Q: The target is the DUF7344 domain-containing protein from Halobacteria, with the sequence MRYEDEKKFQRNNYYRDPPVALMETLDEIFSLFSEERRRYVLYYLDQVGGKVSIDELVEQIHDWETSSSHDSAPPDEFEKITISLGHNHLPQIEDATHIEFQRENEQIWISSLSVETDVLLSVSKAIEQPSNSTDINLGTDP
The starting design is a nanobody with the sequence EVQLVESGGGVVQPGGSLRLSCVASRIDSSIGIMAWYRQTPGNQRDWLATITSSGRTFYADSVKGRFTVSRDNAKNTVYLQMNSLRPEDTALYYCRDLLLQYWGQGTLVTVSS
Both the structures and the binding verdicts discussed here are computed; none has been measured. Counting residues sequentially along each chain, what does L99V do, replacing one CDR3 leucine with the shorter valine?

A: L99V is predicted to improve binding, so this design becomes the parent. In the starting design, the binder's Leu99 packs against the target's Ile54. Val99 keeps that contact and adds Asp55 of the target. A smaller hydrophobic side chain probably suits this spot. The new pose also has a drawback: the binder's Asp97 now lies close to the target's Asp55, and like charges repel.

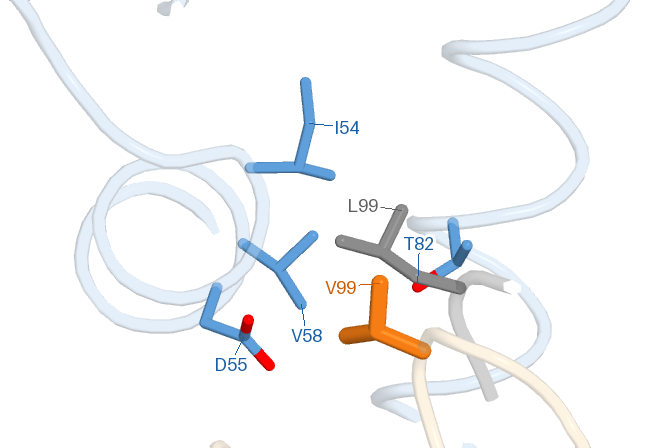
L99V, with the old side chain in gray, the new one in orange and target residues Ile54, Asp55, Val58 and Thr82 in blue. In every panel, a dashed line is a polar contact in that particular model; a bond that most other predictions lack is treated as absent in the text.

Q: Next come two serine substitutions together: S29Y in CDR1 and S53R in CDR2. How does that design compare with its parent?

A: Binding is predicted to improve again, and both substitutions are carried forward. Ser53 only grazes the target's Asp55 and Glu59, whereas Arg53 forms a salt bridge with Asp55 and packs against Asp55 and Glu56. A positive side chain facing acidic residues is the likeliest reason. Tyr29 has no lasting contact with the target, so its share is unclear. Some contacts disappear, including the backbone hydrogen bond from the binder's Ile33 to Asp55, but so does the Asp97–Asp55 clash of charges.

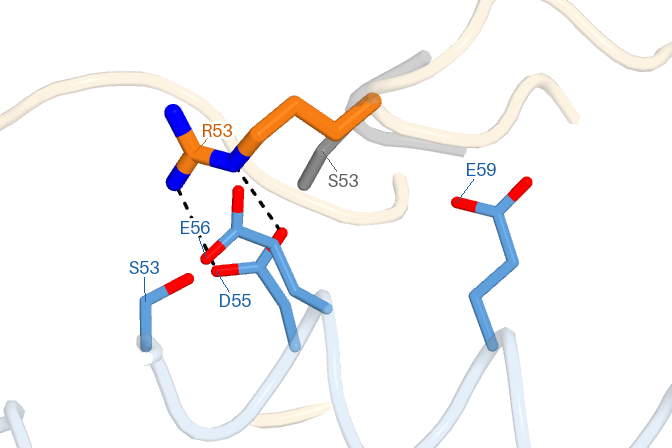
S53R beside target residues Ser53, Asp55, Glu56 and Glu59.

Q: What about three at once: T50E and S54T in CDR2, with L98N in CDR3?

A: Together they are predicted to impair binding badly, and the parent stays. In the parent, the binder's Leu98 packs on the target's Pro75 and Phe78, Thr50 touches Phe78 lightly, and Ser54 hydrogen-bonds to Glu59 through both backbone and side chain. The new design has no reliable predicted placement, so its contacts can't be compared. Putting a charge and a polar amide near Phe78 and Pro75 may be costly, but the three effects can't be separated.

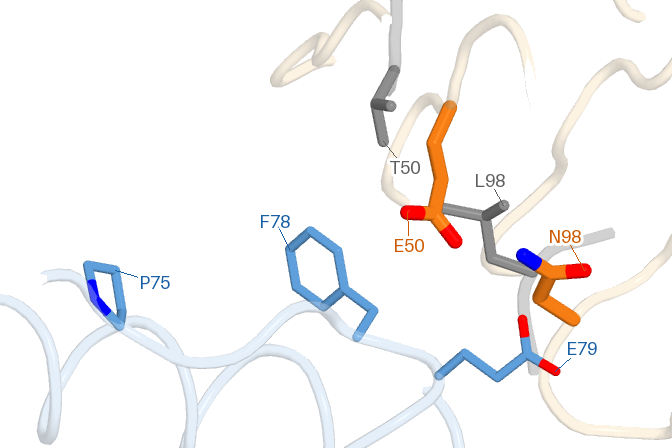
L98N and T50E, with target residues Pro75, Phe78 and Glu79.

Q: Now a single CDR3 substitution, L100Q, exchanges a hydrophobic side chain for a polar one. Does it matter?

A: L100Q is predicted to leave binding about the same, so the parent is unchanged. Leu100 lightly touches the target's Glu106, and Gln100 does likewise. With so little contact on either side of the exchange, a small effect is unsurprising.

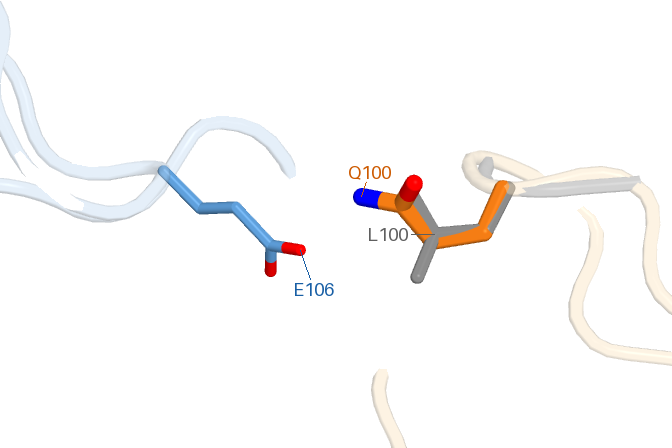
L100Q near target residue Glu106.

Q: I33F in CDR1 is paired with T57K in CDR2. One enlarges a hydrophobic side chain and the other adds a positive charge. What follows?

A: The pair is predicted to impair binding severely, and neither is kept. The binder's Ile33 is well buried in the parent, packing on the target's Asp55, Val58, Glu59 and Phe78, while Thr57 merely brushes Asp71. No dependable pose emerges for the new design. Phenylalanine may be too bulky where Ile33 sits, though T57K can't be excluded as a contributor.

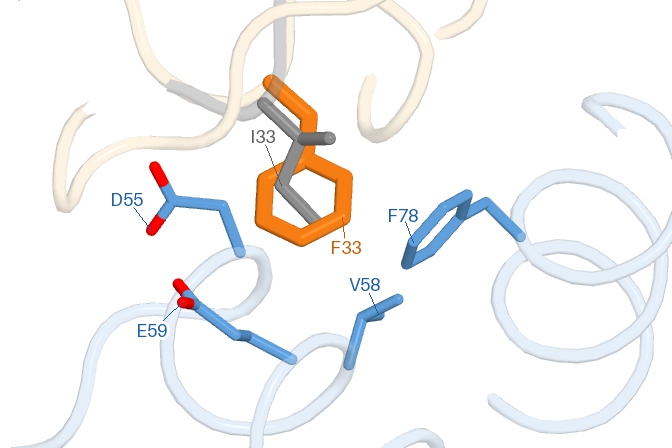
I33F with target residues Asp55, Val58, Glu59 and Phe78.

Q: The next design combines T50W in CDR2 with V99D and L100Q in CDR3. How does it fare?

A: It is predicted to impair binding by a wide margin, leaving the parent in place. Val99 packs on the target's Ile54, Asp55 and Val58; Thr50 and Leu100 have only slight contacts, with Phe78 and Glu106. The new interface can't be read with confidence. A negative Asp99 beside the target's Asp55 is a plausible problem, but bulky Trp50 could be another. L100Q alone has already proved neutral in the predictions.

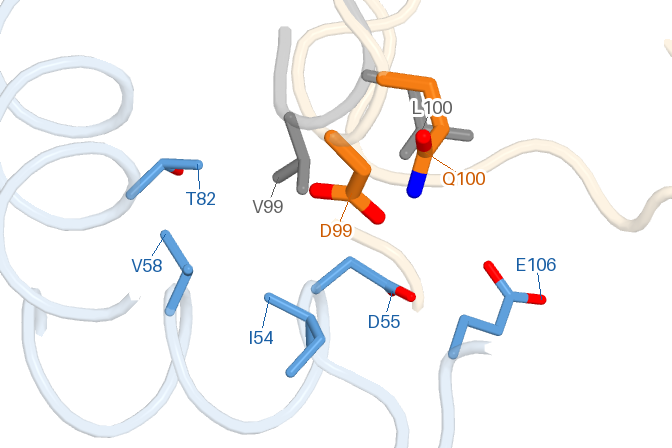
V99D and L100Q laid onto the earlier design's pose, with target residues Ile54, Asp55, Val58, Thr82 and Glu106.

Q: Three conservative substitutions follow: R56K and F58Y in CDR2, and L98I in CDR3. What is their combined effect?

A: Together they are predicted to improve binding, and all three enter the parent. Lys56 keeps the salt bridge that Arg56 makes with the target's Asp63 but drops a contact with Thr134. Ile98 still packs on Pro75 and Phe78. Tyr58 retains Phe78 but loses the packing that Phe58 has on His62, Asp71 and Ala73. The contacts therefore don't explain the gain, and no single substitution can claim it.

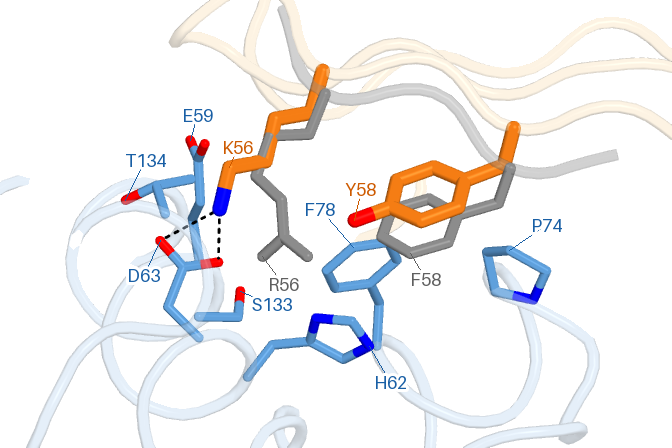
F58Y and R56K around target residues Glu59, His62, Asp63, Pro74, Phe78, Ser133 and Thr134.

Q: On this new parent, T57R and Y59R add two arginines to CDR2, alongside L100Q in CDR3. Does the added charge help?

A: Binding is predicted to stay about the same, so the parent stands. Thr57 and Tyr59 have no lasting target contact. Arg57 just grazes the target's Asp71, and residue 59 gains a hydrogen bond between its backbone and that of Asp71. Gln100 packs on Glu106 as Leu100 does. These look like edge contacts with little influence.

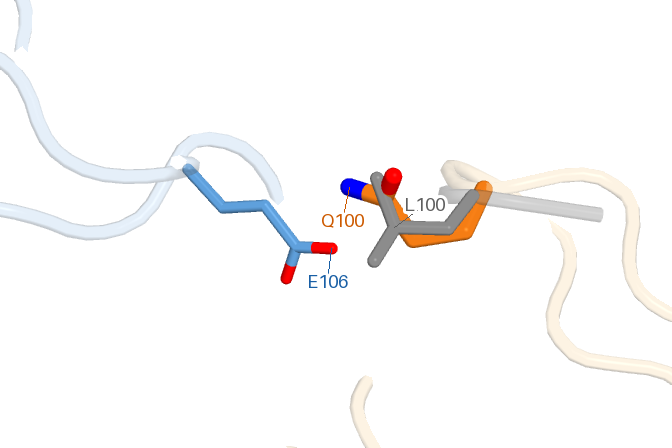
L100Q beside target residue Glu106.

Q: What happens with S54G and Y58N in CDR2 plus V99P in CDR3?

A: This design is predicted to impair binding, and the parent is retained. Gly54 keeps the backbone hydrogen bond to the target's Glu59 but, having no side chain, loses the second one. Asn58 gives up Phe78 for Ser72 and Ala73. Pro99 loses Ile54 and picks up Thr82, while keeping Asp55 and Val58. Elsewhere, the Arg53–Asp55 salt bridge breaks, although the binder's Arg26 gains one with Glu106. Losing an aromatic partner for Phe78 may contribute, but the causes remain entangled.

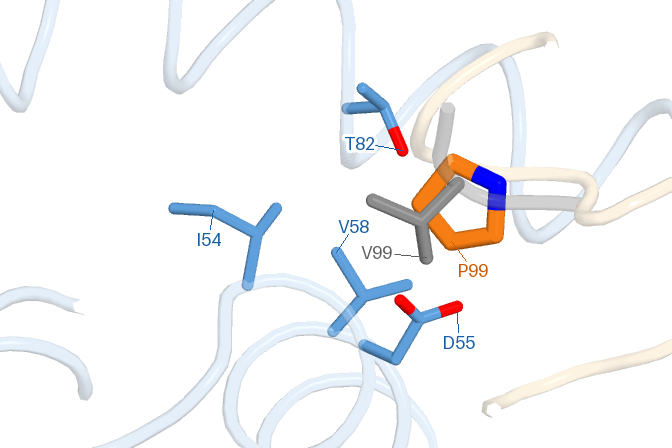
V99P with target residues Ile54, Asp55, Val58 and Thr82.

Q: Take the two CDR2 arginines without the CDR3 substitution: T57R and Y59R. Is the result different?

A: No, binding is again predicted to be about the same, and the parent carries on. Arg57 finds no steady partner on the target, and Arg59 only skims Asp71. Positive charge probably has little effect here when it makes no firm contact.

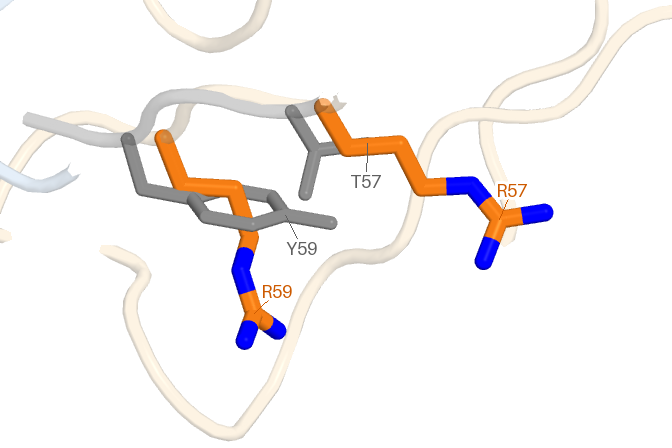
Y59R and T57R, with no target residue close enough to be drawn.

Q: Now Y58H in CDR2 is joined by R96V in CDR3, which removes a positive charge. What do the predictions say?

A: The pair is predicted to impair binding, so the parent remains. Arg96 forms a salt bridge with the target's Glu79; Val96 can't, and it makes no lasting contact. His58 still packs on Phe78 and adds Ala73. The lost salt bridge is the clearest deficit, though Y58H may share the blame. Small packing gains on Glu59 and Glu79, from the binder's Ile33 and Ile98, don't make up for it.

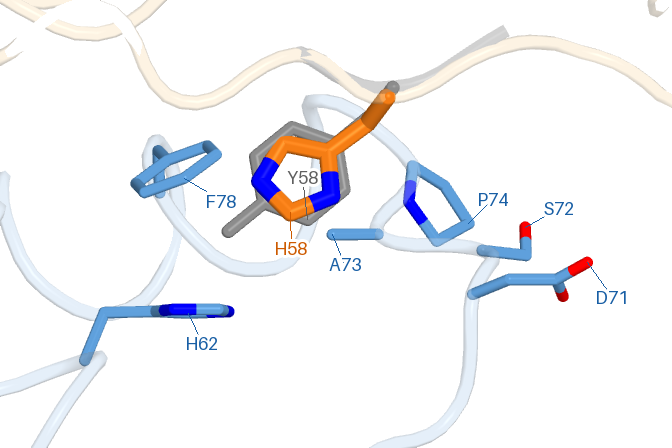
Y58H with target residues His62, Asp71, Ser72, Ala73, Pro74 and Phe78.

Q: I33V in CDR1, T52A in CDR2 and R96K in CDR3 each keep or trim the side chain's character. How does this trio perform?

A: It is predicted to impair binding heavily, and none of the three is adopted. Val33 packs only on the target's Phe78, losing Asp55 and Val58. Ala52 can't make Thr52's hydrogen bond to Glu59 and no longer reaches Phe78. Lys96 preserves the salt bridge with Glu79, so that contact doesn't account for the fall. Shortening residues 33 and 52 probably leaves the centre underfilled, but the design doesn't show which matters more.

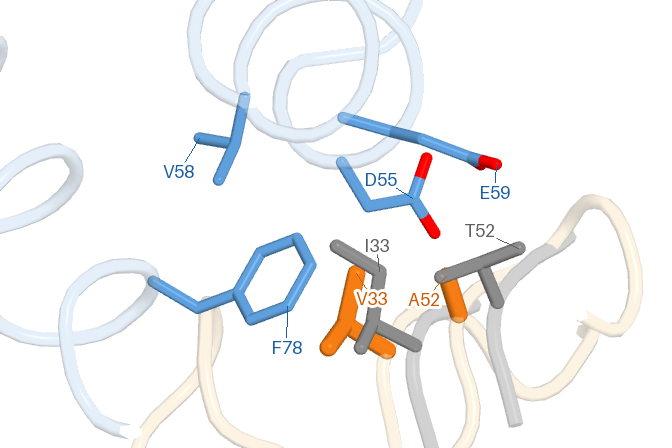
I33V and T52A with target residues Asp55, Val58, Glu59 and Phe78.

Q: What if CDR2 takes T50H and R53T while CDR3 takes L100T?

A: Binding is predicted to be impaired, and the parent is kept. Thr53 loses Arg53's salt bridge with the target's Asp55, although it gains a side-chain hydrogen bond to Glu59. His50 adds Pro75 to its packing on Phe78, while Thr100 loses contact with Glu106. The missing charge pair is a reasonable suspect, but the binder's Asp97 also moves close to Asp55, and three substitutions are involved.

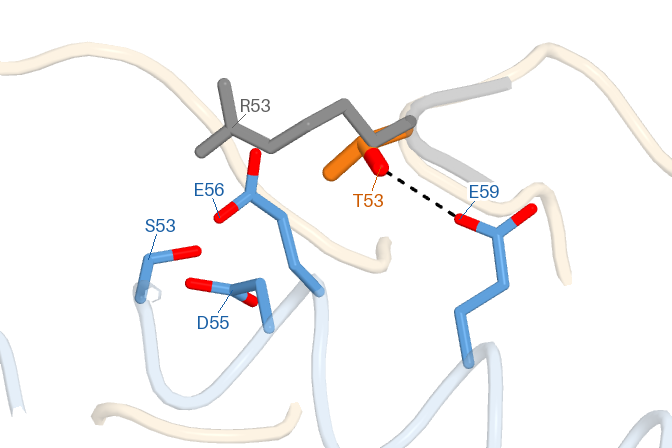
R53T beside target residues Ser53, Asp55, Glu56 and Glu59.

Q: L100Q returns alone, now on the current parent. Does the changed background alter its effect?

A: It is still predicted to make no real difference, and the parent holds. Gln100 packs on the target's Glu106, as Leu100 does, and gains a hydrogen bond to it. That polar contact may simply offset the loss of hydrophobic character.

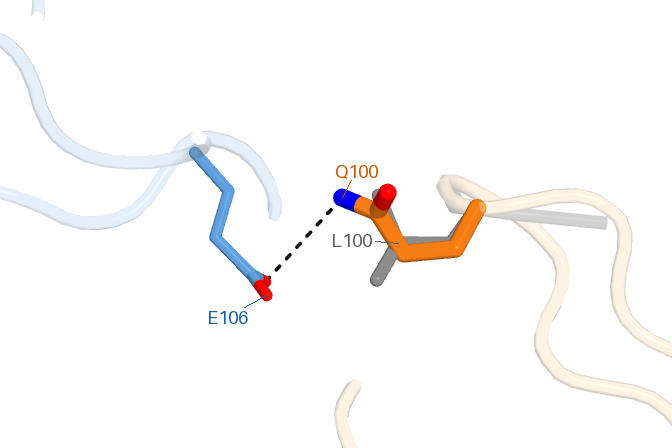
L100Q with target residue Glu106.

Q: I33Y in CDR1 and I98H in CDR3 both replace isoleucine with a ring that can form hydrogen bonds. What is the outcome?

A: The pair is predicted to impair binding strongly, and the parent survives. Ile33 packs on the target's Asp55, Val58 and Phe78; Ile98 packs on Pro75 and Phe78. With the substitutions, the predicted pose is too uncertain to interpret. Larger, more polar side chains probably suit these hydrophobic contacts poorly, but the two effects aren't isolated.

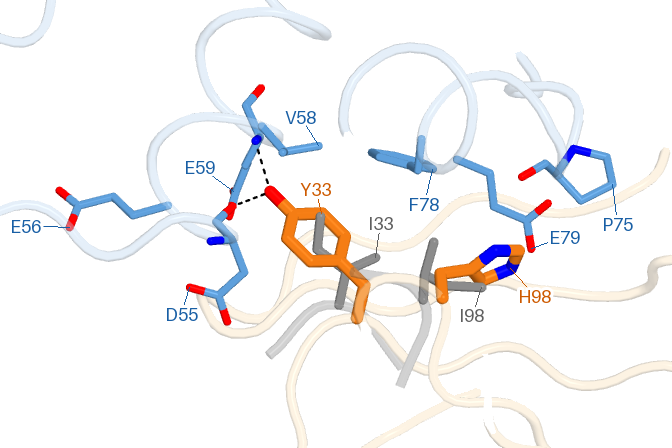
I33Y and I98H with target residues Asp55, Glu56, Val58, Glu59, Pro75, Phe78 and Glu79.

Q: The next trio is I31P in CDR1, Y59R in CDR2 and I98V in CDR3. How does it compare?

A: It is predicted to improve binding, and all three join the parent. Val98 packs on the target's Pro75 but no longer on Phe78. Residue 59 gains a backbone-to-backbone hydrogen bond with Asp71, which doesn't depend directly on arginine's charge. Residue 31 lacks steady contact before and after. The contacts give no decisive reason, and the credit can't be divided.

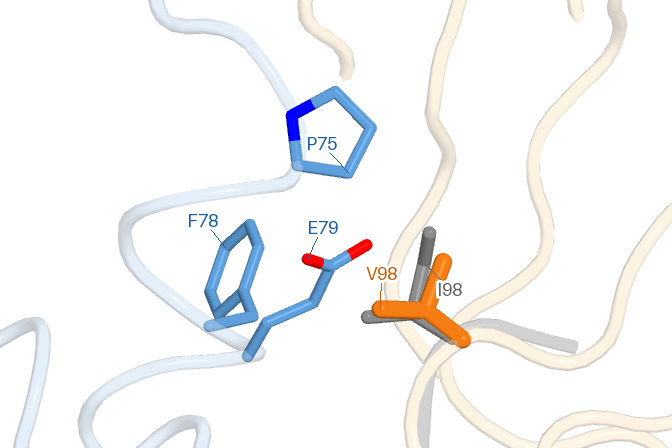
I98V with target residues Pro75, Phe78 and Glu79.

Q: Finally for CDR2, Y58V replaces an aromatic side chain with a small aliphatic one, on its own. What does that do?

A: Y58V is predicted to impair binding drastically, so the parent is unchanged. Tyr58 packs on the target's His62, Asp71, Ala73 and Phe78; Val58 barely reaches Phe78. Nearby, the binder's Trp47 loses Ala73 and Ser54 loses its backbone hydrogen bond to Glu59. The loss of a broad aromatic surface is the likely cause, and here no other substitution confuses the picture.

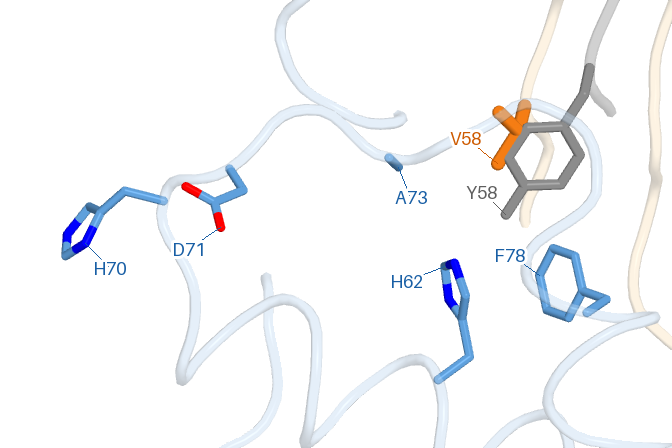
Y58V with target residues His62, His70, Asp71, Ala73 and Phe78.

Q: Which design stands as the best overall?

A: It is the parent that Y58V fails to displace, carrying S29Y, I31P, S53R, R56K, F58Y, Y59R, L98V and L99V. Its binding is predicted to be far better than the starting design's.
The best design's sequence is EVQLVESGGGVVQPGGSLRLSCVASRIDYSPGIMAWYRQTPGNQRDWLATITRSGKTYRADSVKGRFTVSRDNAKNTVYLQMNSLRPEDTALYYCRDVVLQYWGQGTLVTVSS

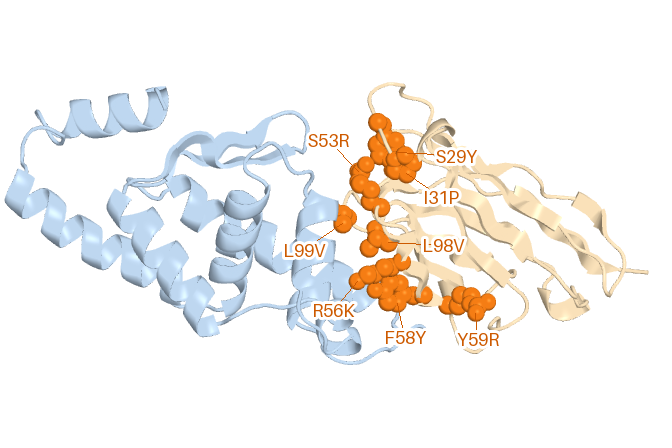
The whole final complex, with the target in pale blue, the binder in pale orange and side chains that differ from the start as orange spheres.

Q: What, then, does this target want from a binder?

A: The predictions favor a compact hydrophobic core ringed by charge pairs. At the core, keep Ile33 against the target's Asp55, Val58 and Phe78: valine, phenylalanine and tyrosine all appear in much weaker designs, though always with other substitutions. Position 99 favors valine over leucine beside Ile54; aspartate and proline occur only in weaker combinations. Position 98 appears to accept leucine, isoleucine or valine near Pro75, while asparagine and histidine accompany large losses.

Position 58 needs a broad aromatic side chain. Replacing tyrosine with valine is clearly harmful in the predictions, and asparagine and histidine also appear in weaker designs.

Around the core, the target is acidic. Positive side chains suit position 53 facing Asp55, position 56 facing Asp63 and position 96 facing Glu79. Thr52 and Ser54 are worth keeping for their hydrogen bonds to Glu59, although no substitution there is tested alone. Thr50 is also best left alone, since glutamate, tryptophan and histidine all come with losses.

The edge is more forgiving: leucine and glutamine are interchangeable at position 100, and arginine at 57 and 59 changes little when the two are added together. Avoid negative charge near Asp55, loss of the salt bridges, and side chains at the core that are too small, too bulky or too polar.